A glutamate projects from a strand of oxalate oxidase GF-2.8 from Gracilariopsis chorda, bringing negative charge to a site rich in leucine, valine and proline. This protein is the target of a 68-residue minibinder with two helices. Nothing here is measured: all structures and binding outcomes are computational predictions.

Target sequence: MTRSSAPHLALLLPVLAFLTFSHARIPSRGSQTAFEVRNAFNDSAFRLPYAEARLSTFPDYSVQSLEAQQFPVLGAVDIQTRLLRIVMQPGSRLATQLHPRGNEVIHVVRGAAKISFTFESDPSLDTVLRRVTNVVRAREVALIPQGLVHDVECVSKVHPCILLSVANSADPGFVVL

Starting binder: MTPQQKRYKARAERSLKSAKKLAKREAKEELKRENGGKASPEDIKRIEAEIDAAYAKAHKAAMKWILR

Predicted structure:
Amino acid sequence: MTRSSAPHLALLLPVLAFLTFSHARIPSRGSQTAFEVRNAFNDSAFRLPYAEARLSTFPDYSVQSLEAQQFPVLGAVDIQTRLLRIVMQPGSRLATQLHPRGNEVIHVVRGAAKISFTFESDPSLDTVLRRVTNVVRAREVALIPQGLVHDVECVSKVHPCILLSVANSADPGFVVL
Amino acid sequence: MTPQQKRYKARAERSLKSAKKLAKREAKEELKRENGGKASPEDIKRIEAEIDAAYAKAHKAAMKWILR
């Protein structure tokens, strides 16, 4: 009986996708209709993988950002969005901030987030101070209106918070207090 | 400014104004809790100046974003 060892050849076939992203055109100002701009993108431009997103790492949270600079389809005139995947350790906080140019929708995928914002007031009603505060849990969504100063805290005790943020602007701005 | 930029400016300025007032109130209440129900005028002045500076910086930054 002859003993043979199995070959160590791992059949990892790299998927050689011909990435023909060169057909997509950067949207331009001018007389082009929104339809014409969108139609210039190939099919794969409409798939936006967080695994390829720009990663920003902080001591107790991280942010994966899907932005128009990397994915031009997000900046098309009639699309205009920006998406974040935020992973926060229990007890961590984002800096107090506002987005001058967009609304933000935050979908809580995992954990519980205490999300608050300071309501704007009419100058004639300047003495009315209101802070909207909610604990937003998995499968729930928070809305943060454009321009409002807001805070996000992961209030889970054990599990990280996983948040998906969507802005209605490709360039909502980011102002830290 | 465009009509949209005017709306964004108005909202951000009102929000910053309201948020600053709330931040000052909360900071004074915290100082009092730390000091047996009373806060020194010197500490109040210091913390209010810090809050004013942070909000002035934020206002300038917000205007730059809005006017782009």

Below, residues numbered up to 68 are the binder's, and higher numbers are the target's. Each candidate is built from the best design so far and compared with it, and its mutations carry forward only if it ranks better.

How does a candidate with p.Arg11Ser and p.Trp65Asp fare?

Result: It ranks far worse. In the first helix, Arg11 forms a salt bridge with Glu120 and a hydrogen bond to the Gln146 backbone, whereas serine only hydrogen-bonds to Glu120. In the second helix, Asp65 gains a salt bridge with Arg101 but gives up tryptophan's packing against Pro100, Asp171 and Gly173. Either loss could be responsible.

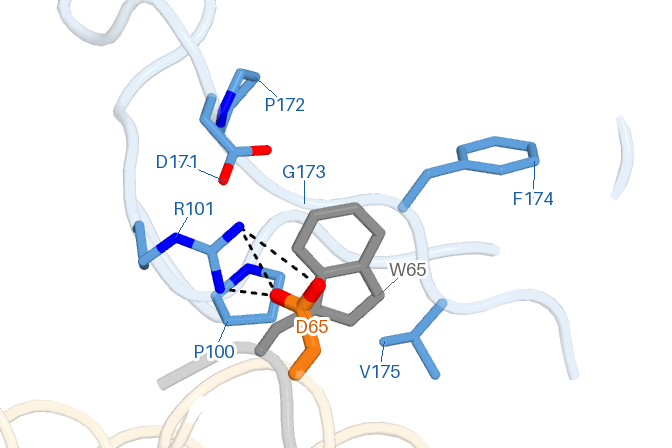
Binder p.Trp65Asp is shown near Pro100 and Arg101, with the old side chain gray, the new one orange and target residues blue. Each close-up shows one of several predicted models, with close polar atoms joined by dashes; the text counts only contacts that most of the models share.

What follows from p.Arg14Gln, p.Arg25Tyr and p.Ala62Gln?

Result: The candidate ranks far worse and cannot be placed reliably on the target. Beforehand, Arg14 lies against Glu120 and Pro123, Arg25 grazes Leu129, and Ala62 sits near Leu98, Pro100 and Val175. Removing positive charge near Glu120 may hurt, as may adding an amide among nonpolar groups.

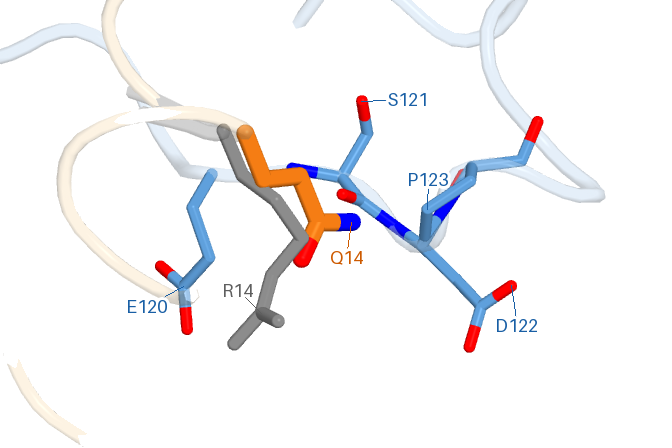
Binder p.Arg14Gln is overlaid on the earlier pose near Glu120 and Pro123.

What do p.Leu22Asn and p.Ile66His do together?

Result: They rank far worse, with no dependable binding geometry. Leu22 lightly contacts Thr118, Leu129 and Arg131, while Ile66 rests on Pro100. Both replacements are more polar and probably suit the leucine and proline surfaces less well.

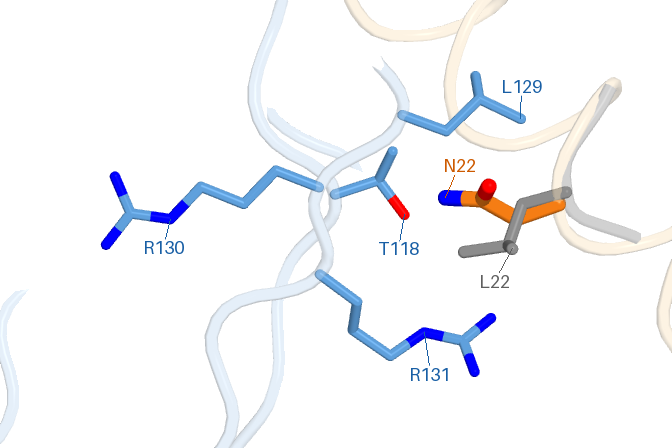
Binder p.Leu22Asn is overlaid on the earlier pose near Thr118, Leu129 and Arg131.

Where does a candidate with p.Ser18Ala and p.Ala54Ile rank?

Result: It ranks better, and both mutations carry forward. Position 18 trades a hydrogen bond to Ser121 for light contact with Thr118 and Leu129. In the second helix, Ile54 settles against Leu177, which alanine scarcely reaches. Added nonpolar contact plausibly helps, though neither mutation is tested alone.

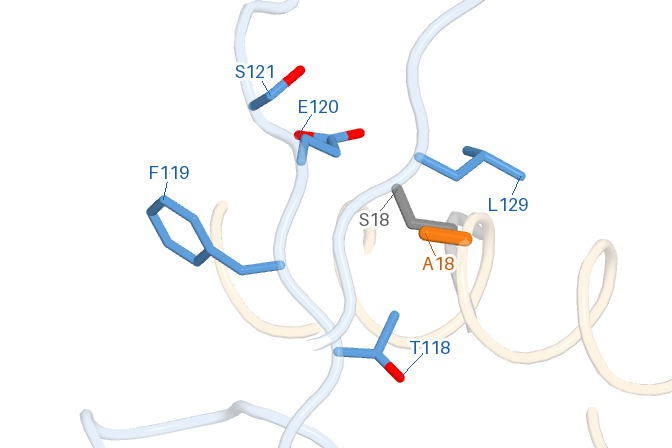
Binder p.Ser18Ala appears with Thr118, Ser121 and Leu129.

How do p.Arg7Val and p.Leu16Ala affect the design?

Result: The ranking is far worse, and the binder's placement becomes uncertain. Arg7 has no consistent partner, but Leu16 lies against Leu98 and Val149. Shortening that hydrophobic side chain is the likelier cause.

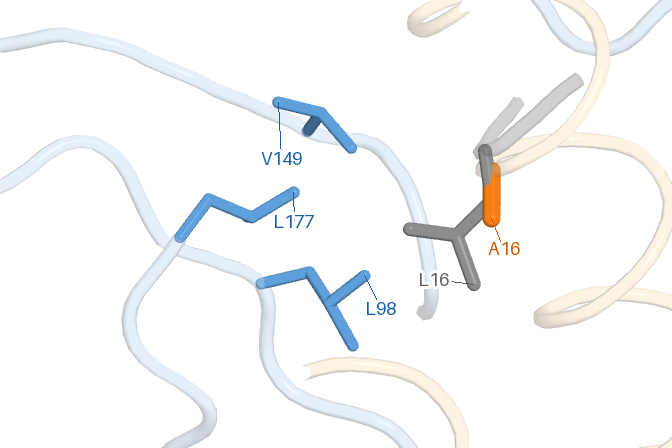
Binder p.Leu16Ala appears with Leu98, Val149 and Leu177.

What happens with p.Ile54Arg and p.Trp65Asp?

Result: The candidate ranks about the same and is not kept. Arg54 still contacts Leu177, presumably through its hydrocarbon stem. Asp65 loses the ring's contacts with Asp171 and Gly173, but retains Pro100, forms a salt bridge with Arg101 and hydrogen-bonds to the Phe174 backbone. Aspartate is thus tolerable here, which casts suspicion on its earlier partner, p.Arg11Ser, although the backgrounds differ.

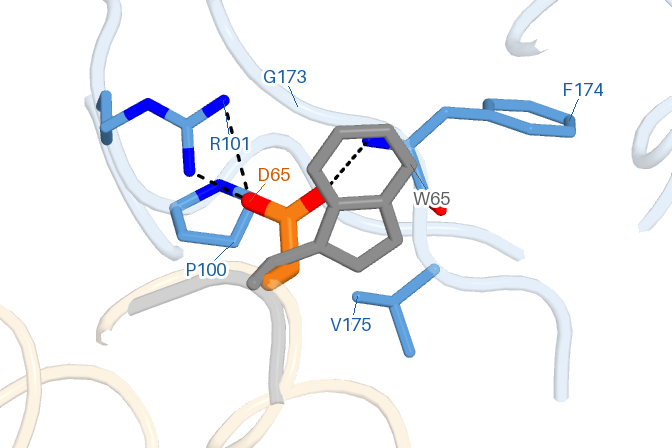
Binder p.Trp65Asp appears near Pro100, Arg101 and Phe174, with the old binder overlaid on the new pose.

What comes of combining p.Ala12Pro, p.Ser15Leu and p.Leu22Ile?

Result: This combination ranks far worse and yields no trustworthy pose. Ala12 skims Gly147, Ser15 hydrogen-bonds to the backbones of Thr118 and Val149, and Leu22 meets Leu129 and Arg131. Proline may distort the first helix, while leucine at 15 cannot make serine's bonds and may crowd the target.

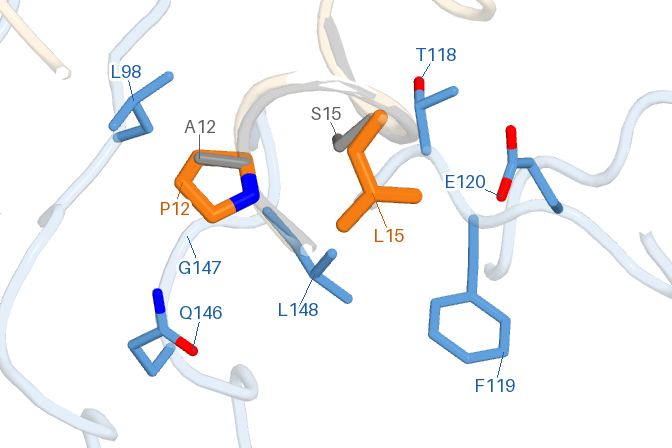
Binder p.Ser15Leu and p.Ala12Pro are overlaid on the earlier pose near Thr118, Gly147 and Leu148.

How does the pair p.Tyr8Asn and p.Leu22Met compare?

Result: It ranks better, giving a new best design so far. Tyr8 leans on Arg101 and Gln146, whereas the smaller Asn8 gives up that packing and hydrogen-bonds to Gln146. Met22 keeps leucine's contacts with Leu129 and Arg131 and adds Arg130, suggesting that a longer, flexible chain follows this surface well. Either mutation could supply the gain.

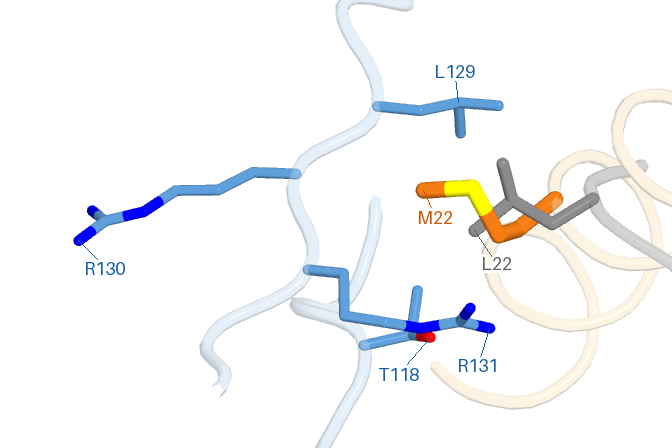
Binder p.Leu22Met appears with Leu129, Arg130 and Arg131.

What is the effect of p.Ser15Gly, p.Lys17Arg and p.Ala61Lys?

Result: The candidate ranks better, so all three are kept. Gly15 gives up serine's hydrogen bonds to the Gly147 and Val149 backbones. Where Lys17 only brushes Ser121, Arg17 forms a salt bridge with Glu120, taking over from Arg14. Lys61 contacts Val175, as alanine does. Ala18 now fits against Thr118 and Phe119, perhaps because glycine lets the helix sit closer to that strand.

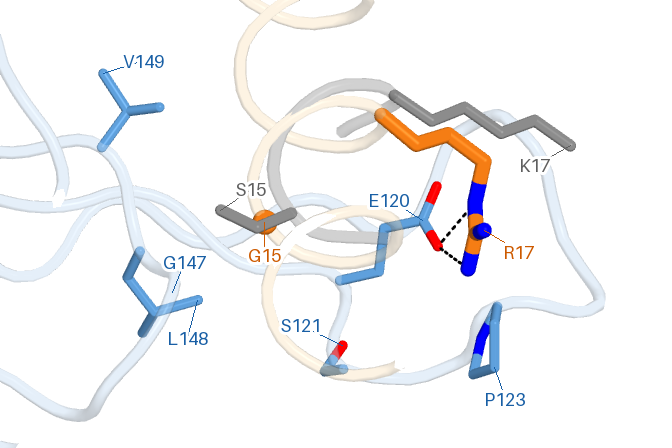
Binder p.Ser15Gly and p.Lys17Arg appear with Glu120, Gly147 and Val149.

Where do p.Ala12Gln and p.Ala18Arg leave the design?

Result: It ranks far worse, without a reliable placement. Ala12 lies near Pro100 and Gly147, and Ala18 nestles against Thr118, Phe119 and Glu120. There is probably too little room for a long side chain at one or both positions.

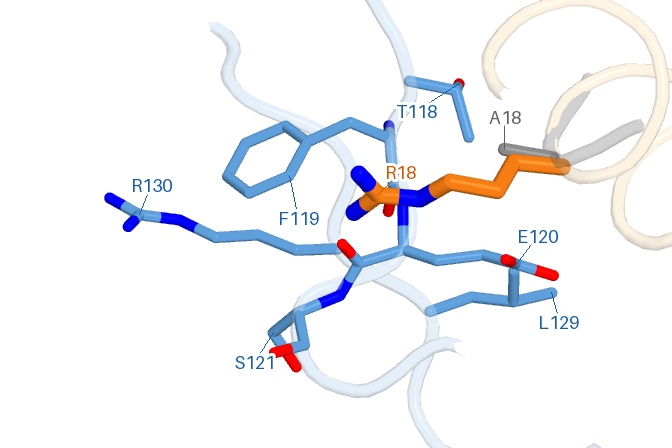
Binder p.Ala18Arg is overlaid on the earlier pose near Thr118, Phe119 and Glu120.

How do p.Arg17Lys, p.Lys21Trp and p.Ala58Ile fare?

Result: Together they rank far worse. Lys17 touches Pro123 instead of pairing with Glu120, and Trp21 keeps Leu129 but loses lysine's salt bridges with Glu120 and Asp126. Position 58 still meets Leu177, though Ile54 no longer does. Lost charge pairing is a plausible cause, even with Arg14 returning to Glu120.

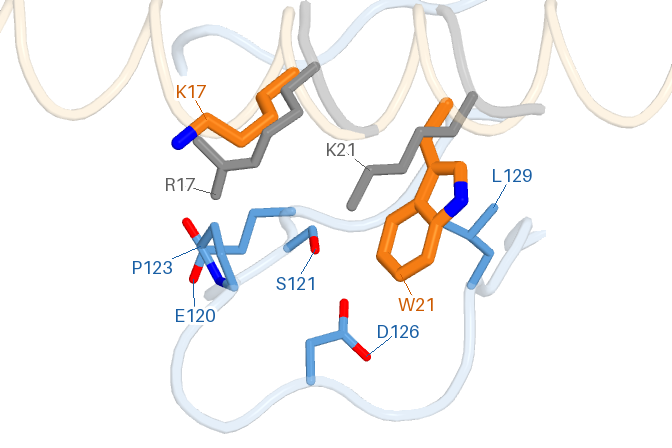
Binder p.Lys21Trp and p.Arg17Lys appear with Glu120, Pro123, Asp126 and Leu129.

What does pairing p.Ala18Arg with p.Tyr55Ile do?

Result: The ranking is far worse, and the pose is unresolved. The mutations replace the small methyl group facing Thr118, Phe119 and Glu120 and the ring lying against Leu177. Both candidates with Arg18 fare badly, which points to crowding there without isolating it.

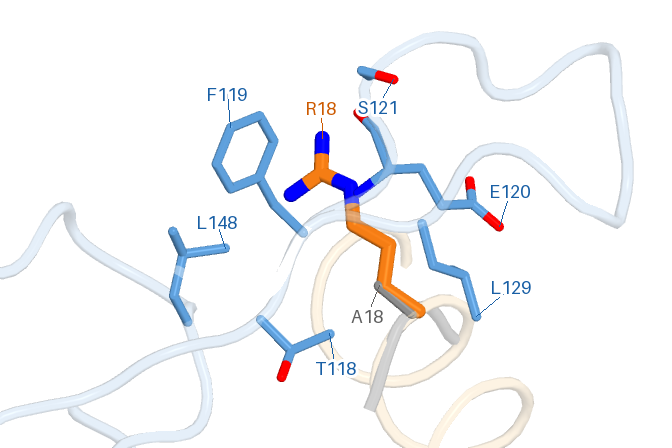
Binder p.Ala18Arg is overlaid on the earlier pose near Thr118, Glu120 and Leu148.

How does a candidate carrying p.Leu16Trp, p.Ala19Met and p.Trp65Lys rank?

Result: It ranks far worse and cannot be positioned with confidence. Leu16 meets Leu98 and Ala19 meets Val149, so larger residues may overfill this hydrophobic patch. Lys65 also removes the ring from Pro100 and may be repelled by Arg101.

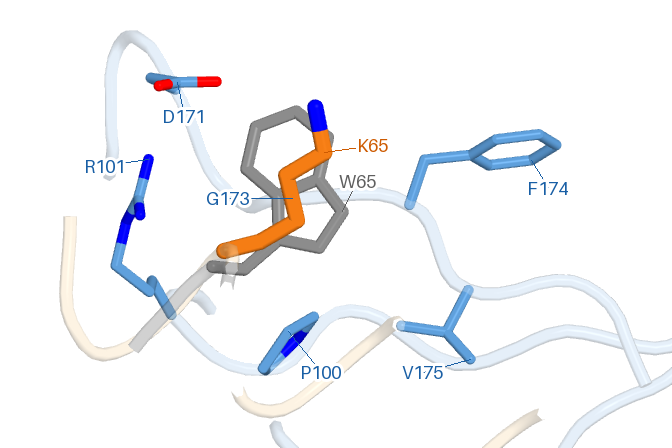
Binder p.Trp65Lys is overlaid on the earlier pose near Pro100, Arg101 and Asp171.

What follows from p.Gly15Ser, p.Leu16Val and p.Arg17His?

Result: This candidate ranks far worse. Ser15 recovers its hydrogen bonds to the target backbone, but the shorter Val16 hardly reaches Leu98, and His17 rests on Pro123. Positions 17 and 21 lose their salt bridges with Glu120 as Arg14 regains its own, and Ala18 loses Thr118 and Phe119. The restored bonds apparently cannot offset these losses.

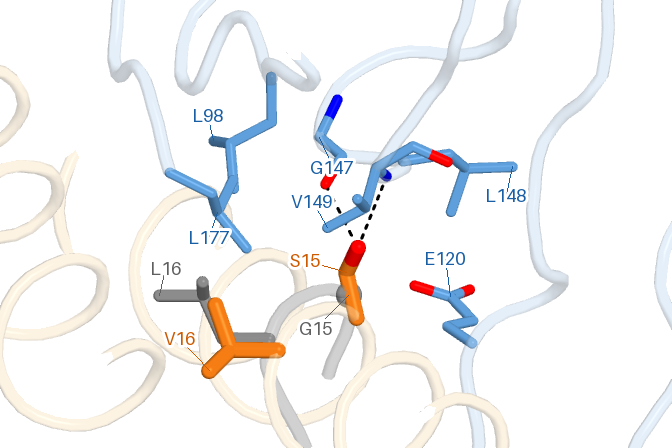
Binder p.Gly15Ser and p.Leu16Val appear with Leu98, Gly147 and Val149.

What happens with p.Trp65Tyr and p.Arg68Lys?

Result: The ranking is essentially unchanged, and neither is kept. Tyr65 preserves contact with Pro100 and Gly173 and lies against Phe174 and Val175. At the binder's tail, Lys68 keeps the salt bridge with Asp171 without arginine's close approach to the like-charged Arg101. Similar chemistry seems to do a similar job.

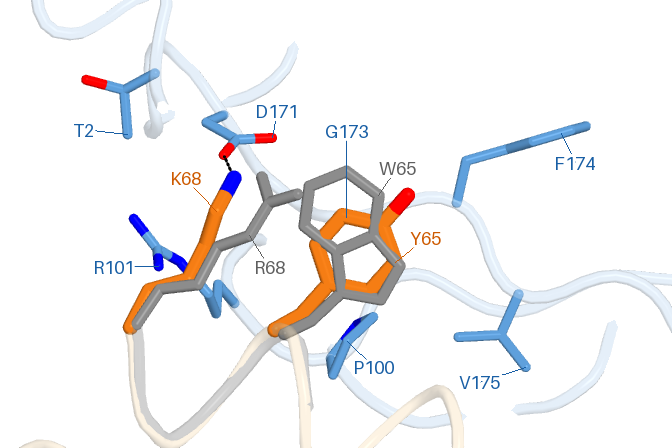
Binder p.Trp65Tyr and p.Arg68Lys appear with Pro100, Arg101, Asp171 and Phe174.

The best design overall carries p.Tyr8Asn, p.Ser15Gly, p.Lys17Arg, p.Ser18Ala, p.Leu22Met, p.Ala54Ile and p.Ala61Lys. It ranks far better than the start, and its interface is predicted with confidence.

Final binder: MTPQQKRNKARAERGLRAAKKMAKREAKEELKRENGGKASPEDIKRIEAEIDAIYAKAHKKAMKWILR

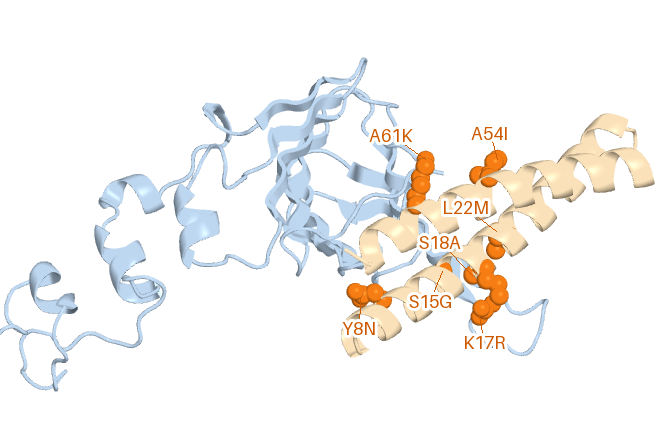
The final complex shows the target in pale blue and the binder in pale orange, with side chains that differ from the start as orange spheres.

Against this target, the predictions favor a first helix that combines a close fit with complementary charges. Small residues at 15, 18 and 19 face the region around Thr118 and Val149, with Leu16 reaching Leu98 and Met22 covering Leu129. Arg17 and Lys21 supply positive charge for Glu120 and Asp126, Glu26 pairs with Arg131, and Asn8 and Arg11 hydrogen-bond to Gln146. On the second helix, the predictions favor nonpolar surface at 54, 55 and 58 for Leu177 and at 66 for Pro100. Position 65 suits an aromatic ring, although aspartate is tolerated in one setting.

Because the mutations come in groups, what to avoid is an inference: bulk at 15, 18 or 19, proline within the first helix, a shorter side chain at 16, polar replacements at 22 or 66, and loss of the positive charges around Glu120.